The binder covered a patch of a Pseudomonadota cytidine deaminase built mostly from loops, along with a few helical residues. Aromatic side chains, glycines and an arginine all lay on this surface. Every structure and outcome described here was computed, and none was measured in a laboratory.

Target sequence: MTSPAPDLFAAALATRAHSHSPYSGFKVGAAIRSESGRIHAGCNVENAAYPQGQCAEATAIGLMVAAGDRRIVEIVVVGGEAGSGLMCTPCGGCRQRIREFAGPDTPIHVYDAGSHRRSFTLGELLPFSFGPDNLGF

Starting minibinder: HRHHRRRFRRRVRQMEQFFEQELRIFYREVNRALRENPENAFAQYLYDELEHMRMMLRHAVRRLYRNEDEDRYYALSFFLRMFVYYMSSYIH

The predicted pose of the binder on its target:
């Protein structure tokens, strides 16, 4: 059985190397496949004023939207060093950001820098959520 | 020097202990809110933020022990105190 979404993993790993994480040193990359089949990848951007930091998933979503796409089909998140076994799931803010563009069955694949750790659906990570359909969209 | 290294590691451990205590307080309040209402979306959001920060803390502290870098210590300490300030505004 092969690891899921190897093209997304490669893109997420590549952008992870460019992470701006001088405060924690914690590097994260994310890659989204959107409805058009395009791949959008981004890394985390820490900020000295903590609330102004941007997670990797937010960067990838911004690029997706800027390219004209509006639906997340599949996402990979890469955090932790190769061999660490770290399961770097999306932070709470990014789970909500993903929810804006994705349904509960959307696969989220978590990797460390060397290998797949586990896959989730968005619904598993955010079982009770507020989204566009709560407002009639 | 060896004397400086021992002082440095003690400071890192003290910082780690302080932050772990703050996280325990935040977890207690957020878990209480989720027990009272499992559908509390804001409490779930805060819980996920705490989980992610705990992972970051472990990584950052391990990095400090490996490299013993004074500049990184001060940068991390400031970053963590800003996080504590931010979370406290949500929980009181």
């Amino acid at each position: 059985m092969t690891s899921p979404a190897p093209d997304l993993f490669a893109a997420a790993l590549a952008t992870r190397a460019h992470s701006h994480s001088p405060y924690s040193g914690f590097k994260v990359g994310a890659a989204i496949r959107s409805e058009s089949g395009r791949i959008h990848a981004g890394c985390n951007v820490e900020n000295a004023a903590y609330p102004q930091g941007q997670c990797a998933e937010a960067t990838a979503i911004g690029l997706m939207v800027a390219a004209g796409d509006r639906r997340i089909v599949e996402i990979v998140v890469v955090g932790g060093e190769a061999g660490s076994g770290l399961m770097c799931t999306p932070c709470g803010g990014c789970r909500q950001r993903i929810r804006e563009f994705a349904g509960p069955d959307t696969p989220i694949h978590v990797y460390d820098a060397g290998s797949h750790r586990r896959s989730f659906t968005l619904g598993e990570l955010l079982p009770f959520s507020f989204g566009p359909d709560n407002l009639g969209f | 020097h060896r004397h400086h290294r021992r002082r440095f590691r003690r400071r890192v451990r003290q910082m780690e202990q302080f932050f772990e205590q703050e996280l325990r307080i935040f977890y207690r309040e957020v878990n209480r809110a989720l027990r009272e209402n499992p559908e509390n979306a804001f409490a779930q959001y805060l819980y996920d933020e705490l989980e992610h920060m705990r992972m970051m803390l472990r990584h950052a502290v391990r990095r400090l022990y490996r490299n013993e870098d004074e500049d990184r210590y001060y940068a991390l300490s400031f970053f963590l105190r800003m996080f504590v300030y931010y979370m406290s505004s949500y929980i009181h």

At the start, the binder's second helix ran past the target's Gly92, Gly93, Arg95 and Phe26, while its third helix faced the target's Tyr23, Tyr50 and Pro51. All changes were made in the binder, each variant being built on the running best and compared with it.

The first variant had glutamate in place of Asp48, leucine in place of Met55, threonine in place of Met56 and isoleucine in place of Ala75, and was flagged for a possible affinity loss. Asp48 had formed a salt bridge with the target's Arg95, and the methionines had lain against its Leu86, Cys88 and Phe26. The variant could not be placed reliably, so the cause remained open.

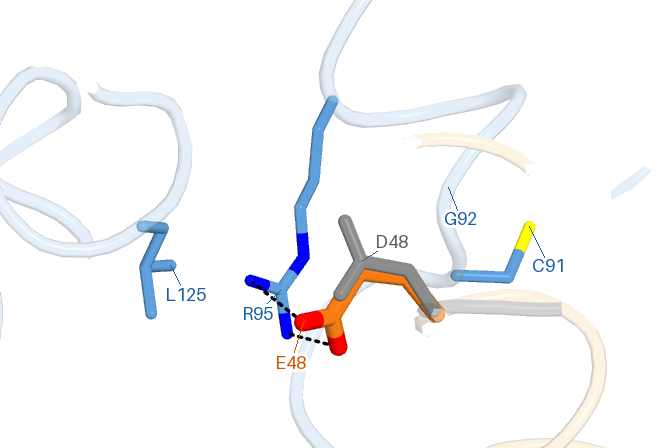
Glutamate in place of Asp48 near the target's Gly92 and Arg95, with the old side chain gray, the new one orange and target residues blue. These views use one predicted model apiece and draw its polar contacts as dashes; the discussion ignores those that don't recur across predictions.

Introducing leucine in place of Glu49 and tyrosine in place of Phe83 decreased predicted affinity. Glu49 had hydrogen-bonded to the backbone of the target's Gly92 and Gly93, which a leucine side chain cannot do, and Phe83 had touched its Tyr50. With the binding geometry uncertain, either change could have been responsible.

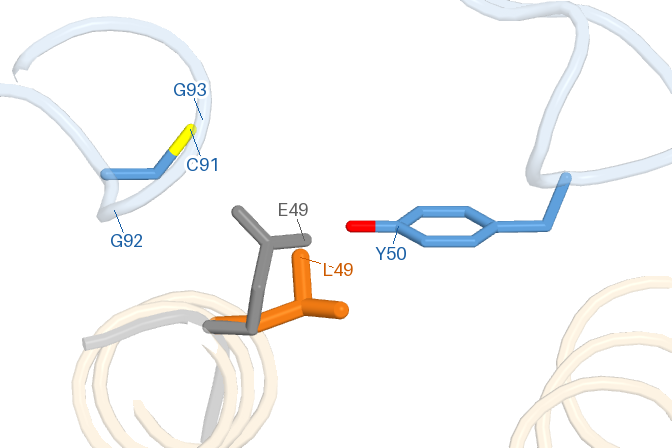
Leucine in place of Glu49 near the target's Gly92 and Gly93.

With arginine in place of Glu39 and valine in place of Met56, modelled affinity came out ahead. Both positions kept their target partners, Phe128 and Phe26 respectively, and the binder's Arg63 gained a hydrogen bond to the target's Ser24 backbone. The compact valine may have let the helix settle, though its contribution was not isolated. Both changes were carried forward.

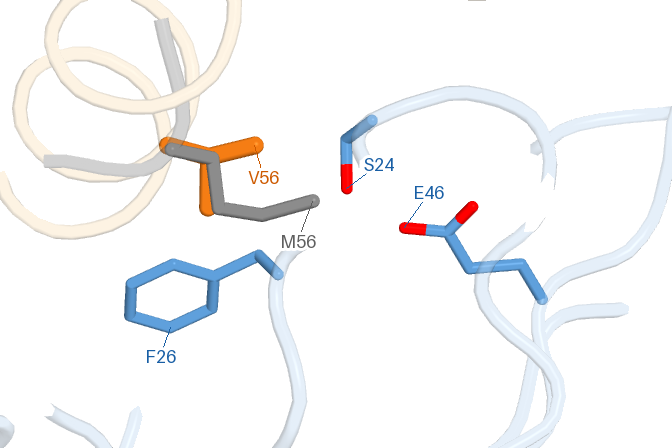
Valine in place of Met56 beside the target's Phe26.

The sequence containing asparagine in place of Arg63, methionine in place of Leu76, glutamine in place of Phe79 and tryptophan in place of Tyr86 was predicted to bind more loosely. No dependable arrangement emerged. Plausible costs included losing Arg63's reach to the target's Ser24 and losing the Phe79 ring from among its Tyr23, Glu46 and Tyr50.

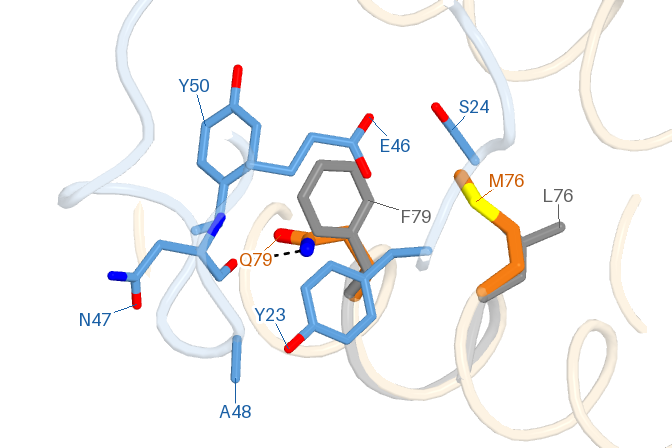
Glutamine in place of Phe79 and methionine in place of Leu76 near the target's Tyr23 and Tyr50.

Lysine in place of Asp48, with phenylalanine in place of Ala75, weakened computed binding and left the binder's position uncertain. Lysine may have been repelled by the target's Arg95, or phenylalanine may have crowded its Tyr23, where only a methyl group had sat.

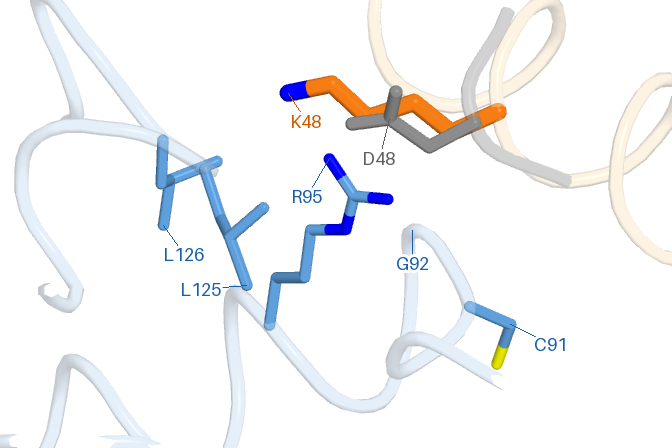
Lysine in place of Asp48 near the target's Arg95.

With histidine in place of Tyr45, predicted affinity was maintained. The smaller ring still touched the target's Gly92 and hydrogen-bonded to its Gly93 backbone, but the binder's Glu49 lost its bond to that Gly92. The exchange apparently balanced, and tyrosine stayed.

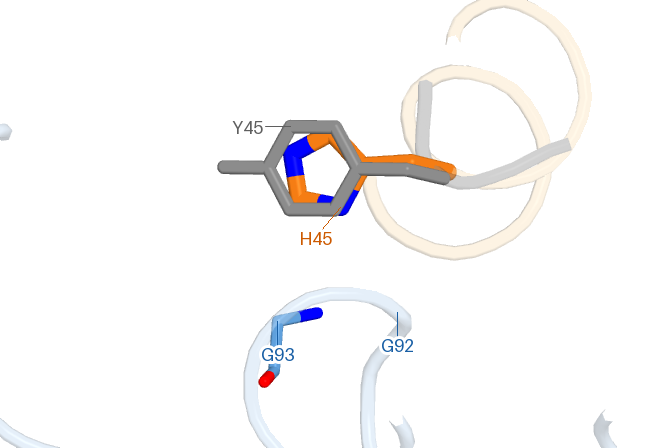
Histidine in place of Tyr45 beside the target's Gly92 and Gly93.

Valine in place of Ala60 registered as probably neutral for predicted affinity. This second-helix position shifted its contact from the target's Ser24 to Phe26. The binder's His52 and His59 found hydrogen bonds to the target's Thr89 and Glu81, while bonds to its Ser24 and Gly25 backbone disappeared. Alanine was retained.

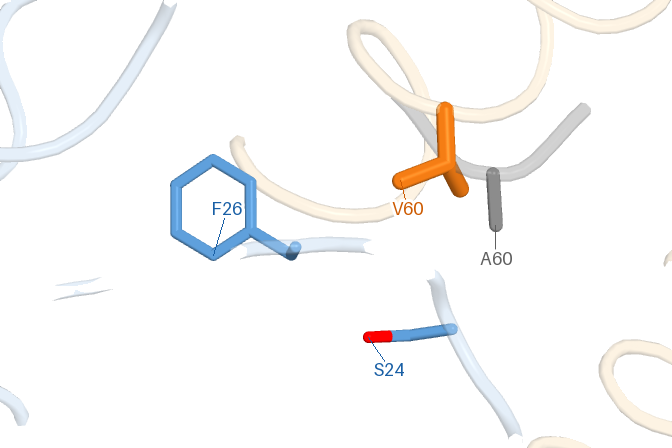
Valine in place of Ala60 near the target's Ser24 and Phe26.

Introducing glutamate in place of Tyr45 and glutamine in place of Met82 increased modelled affinity. Glu45 still lay over the target's Gly92 and Gly93, and Gln82, like the methionine, only grazed its Ala48 and Tyr50. The binder's Glu49 switched its hydrogen bonding from the glycines to that tyrosine, and its Leu76 met the target's Ser24. These shifts did not clearly explain the gain. Both changes were kept.

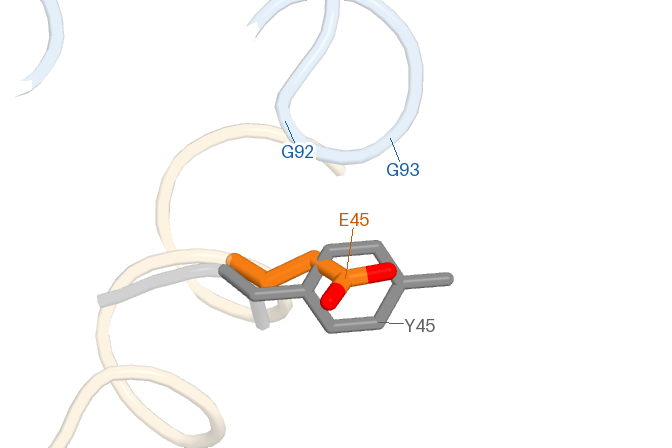
Glutamate in place of Tyr45 beside the target's Gly92 and Gly93.

The variant with histidine in place of Tyr86 came out even in predicted affinity. Either ring rested against the target's Tyr50 and Pro51, suggesting that this third-helix position did not need the larger one. The running best kept tyrosine.

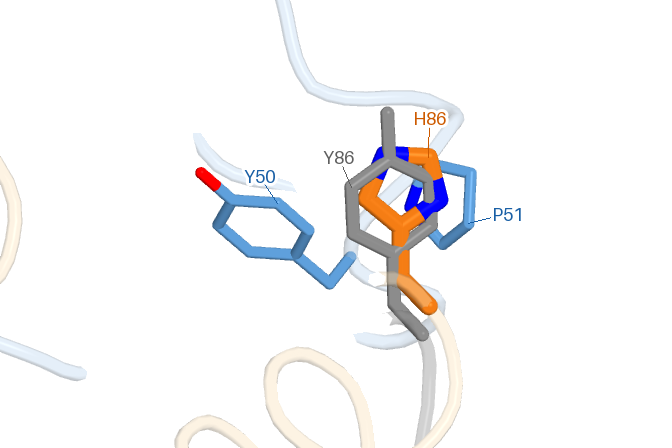
Histidine in place of Tyr86 beside the target's Tyr50 and Pro51.

The sequence with phenylalanine in place of Ala60 and tyrosine in place of Phe78 was expected to bind far more loosely. Its placement was unreliable. Ala60 had sat against the target's Ser24, where there may have been room for valine but not for a ring, although the hydroxyl added near the target's Ala48 could also have mattered.

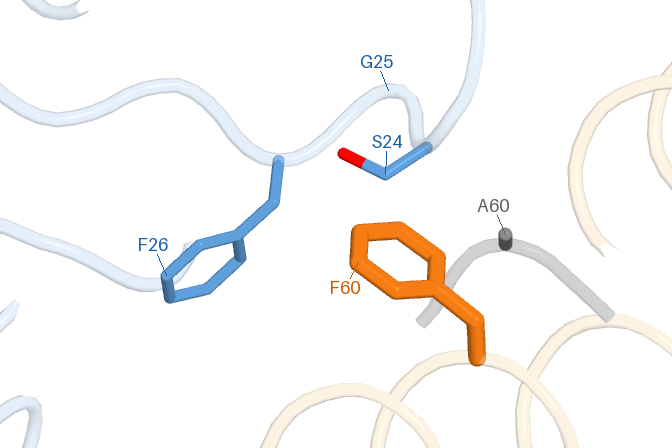
Phenylalanine in place of Ala60 near the target's Ser24, Gly25 and Phe26.

Arginine in place of Ala33, asparagine in place of Ala41, aspartate in place of Glu49 and lysine in place of His52 together strengthened predicted binding. The shorter Asp49 left the target's Tyr50 and hydrogen-bonded to its Gly92 and Gly93 backbone; glycines, lacking side chains, leave their backbone accessible. Lys52 kept the contact with the target's Cys91 and added a bond to its Thr89 backbone. Asn41 bonded to the target's Gln96, while Arg33 made no lasting contact. The new polar pairings probably helped, and all four changes went forward.

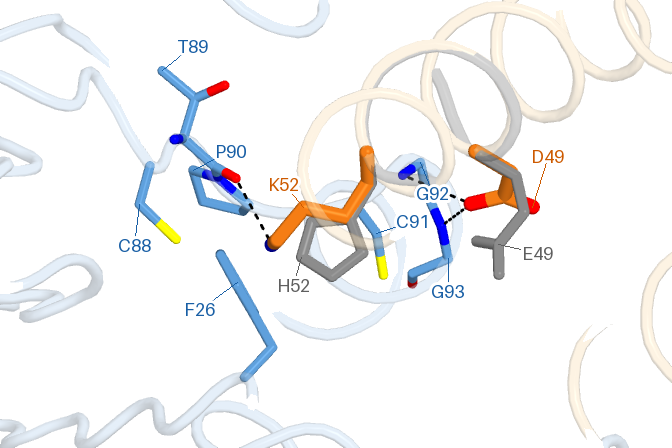
Lysine in place of His52 and aspartate in place of Glu49 near the target's Thr89, Cys91, Gly92 and Gly93.

Following alanine in place of Arg39, lysine in place of Asn41 and glutamate in place of both Asp48 and Ala75, computed affinity fell sharply. Ala39 no longer reached the target's Phe128, and Lys41 traded the target's Gln96 for the Phe128 backbone. Glu48 preserved the salt bridge, but the binder's Asp49 lost its bond to the target's Gly93. The loss may have had several sources.

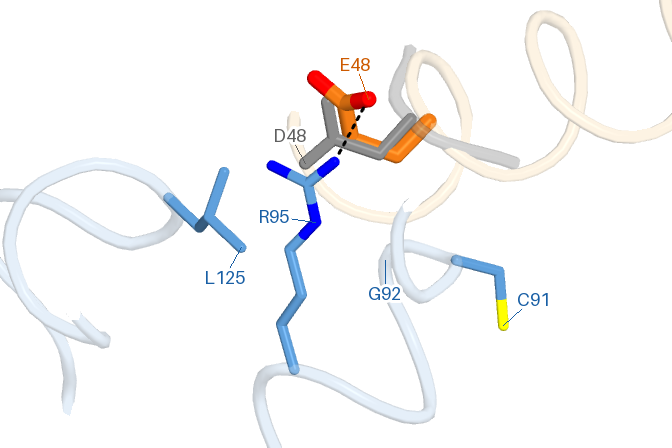
Glutamate in place of Asp48 near the target's Cys91, Gly92 and Arg95.

Isoleucine in place of Asp49, tryptophan in place of Ala75, phenylalanine in place of Leu76 and leucine in place of Phe79 were flagged for a possible large affinity loss. The complex was too uncertain to read. The changes removed the carboxylate that had bonded to the target's glycines and redistributed bulk around its Tyr23, either of which might have spoiled the fit.

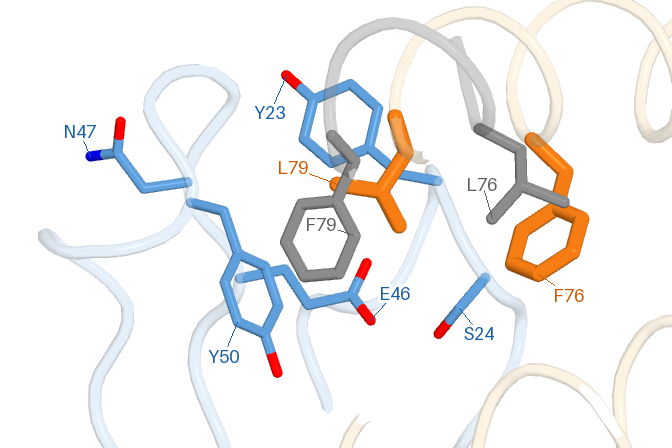
Leucine in place of Phe79 and phenylalanine in place of Leu76 near the target's Tyr23 and Tyr50.

Introducing glutamate in place of Asp48 and leucine in place of Phe83 decreased predicted affinity. The salt bridge to the target's Arg95 and the contact with its Tyr50 both survived, so the contacts offered no clear explanation. Glutamate had now appeared at position 48 in three unfavorable variants, but never alone.

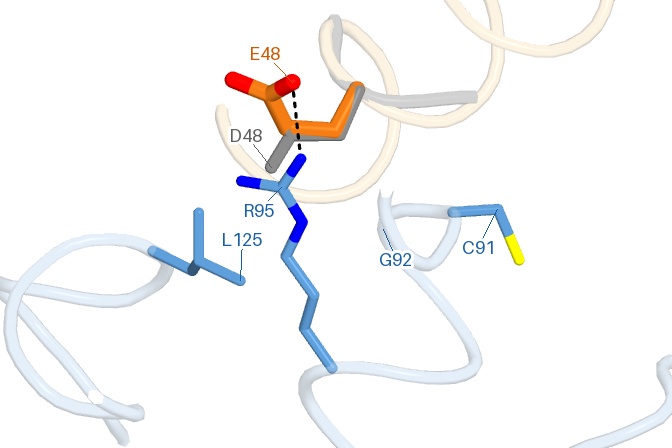
Glutamate in place of Asp48 beside the target's Gly92 and Arg95.

With phenylalanine in place of Arg39, glutamine in place of Lys52, isoleucine in place of Phe78 and glutamate in place of Phe79, modelled affinity came out far behind. Phe39 still met the target's Phe128, but Gln52 lacked the bond to its Thr89. Glu79 lost contact with the target's Glu46, perhaps through repulsion between like charges, and the binder's Tyr86 left the target's Pro51.

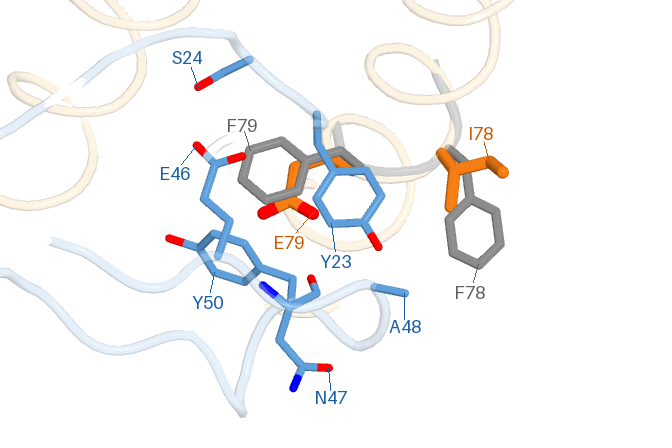
Glutamate in place of Phe79 and isoleucine in place of Phe78 near the target's Tyr23, Glu46 and Tyr50.

The sequence containing tyrosine in place of Asp48 and histidine in place of Tyr86 was predicted to bind about as tightly as the running best. Tyr48 lay against the target's Arg95, and His86 kept the contacts with its Tyr50 and Pro51. The salt bridge thus seemed replaceable, possibly because an aromatic ring can also pair with arginine. Neither change was adopted.

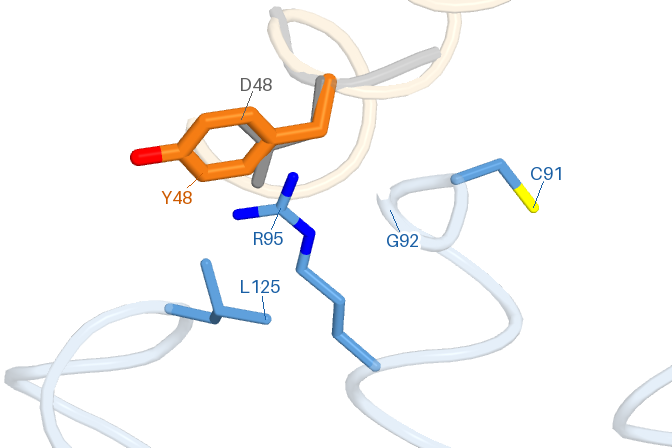
Tyrosine in place of Asp48 beside the target's Arg95.

Tryptophan in place of Phe79 strengthened computed binding. The larger ring kept the contacts with the target's Tyr23, Glu46 and Tyr50, reached its Ser24, and hydrogen-bonded to its Asn47 backbone, something the indole NH allows and phenylalanine cannot offer. Nearby, the binder's Gln82 bonded to the target's Ala48 backbone. Made alone, this change could be credited with the gain, and it was carried forward.

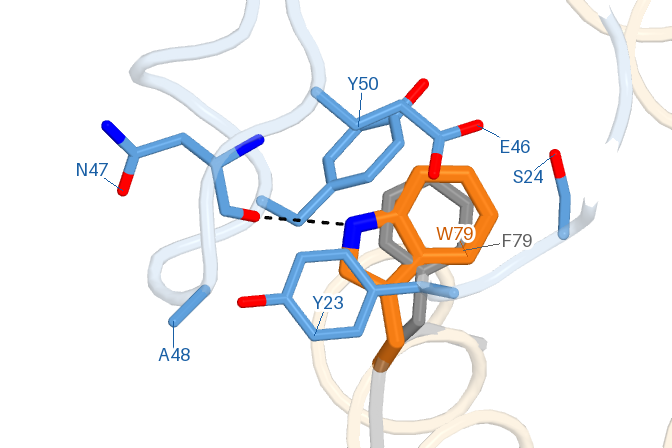
Tryptophan in place of Phe79 among the target's Tyr23, Ser24, Glu46, Asn47 and Tyr50.

After arginine in place of both Lys52 and Leu76, glutamate in place of Trp79 and threonine in place of Phe83, predicted affinity decreased greatly. No trustworthy structure resulted. Removing both rings from the target's Tyr50 was a plausible cause, though the bulkier arginine might also have fitted poorly at its Thr89.

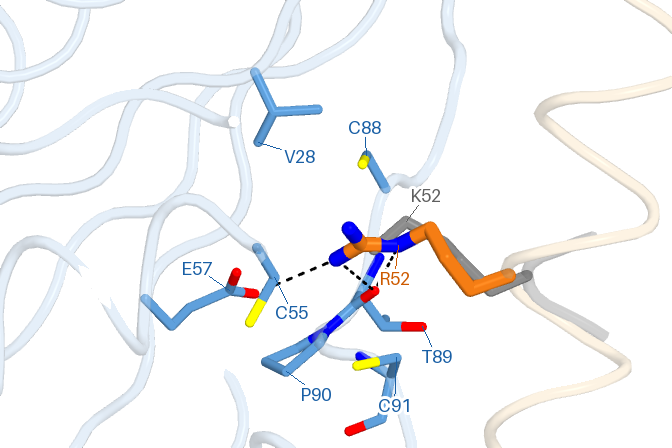
Arginine in place of Lys52 near the target's Thr89 and Cys91.

Alanine in place of Glu68, with phenylalanine in place of Trp79, was flagged for a possible affinity loss. Position 68, in a loop, made no stable target contact either way. Phenylalanine gave up the target's Ser24 and Asn47, and the binder's Gln82 lost its bond to the target's Ala48, which supported the earlier case for tryptophan.

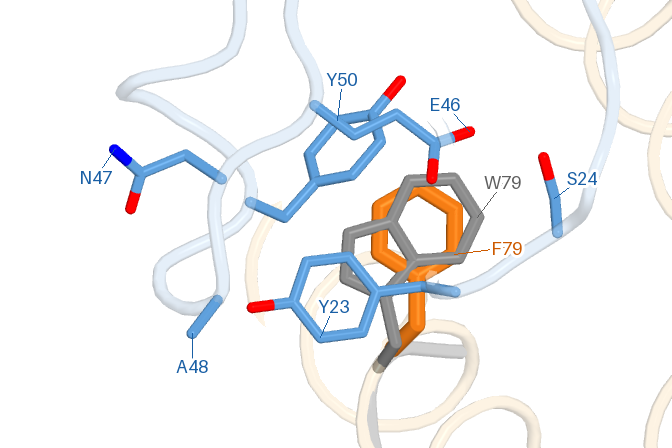
Phenylalanine in place of Trp79 near the target's Tyr23, Asn47 and Tyr50.

The best design overall was the variant that had introduced Trp79. Its interface was modelled with confidence, and its predicted binding was far stronger than that of the starting design.

Final minibinder: HRHHRRRFRRRVRQMEQFFEQELRIFYREVNRRLRENPRNNFAQELYDDLEKMRMVLRHAVRRLYRNEDEDRYYALSFWLRQFVYYMSSYIH

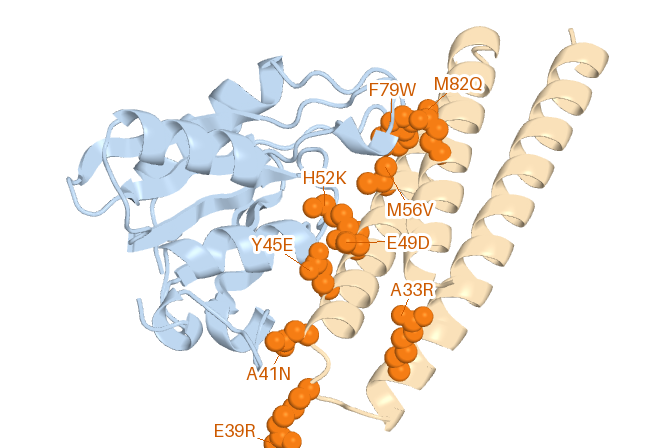
The final complex, with the target pale blue, the binder pale orange and side chains that differ from the start as orange spheres.

The predictions favored a large aromatic side chain with a hydrogen-bond donor at binder position 79, between the target's Tyr23 and Tyr50, supported by Gln82, Phe83 and either tyrosine or histidine at 86. On the second helix they favored polar groups that met target backbone: Asp49 at Gly92 and Gly93, Lys52 at Thr89, and His59 at Gly25. These were accompanied by the binder's Met55 and Val56 against the target's Phe26, a small residue at 60, aspartate or tyrosine at 48 facing the target's Arg95, and Arg39 against its Phe128.

The predictions disfavored variants with a nonaromatic residue at binder position 79, a hydrophobic one at 49, a ring at 60, anything larger than alanine at 75, or glutamate or lysine at 48. Those changes always came in combination with others, so each was less firmly established than the preference for Trp79.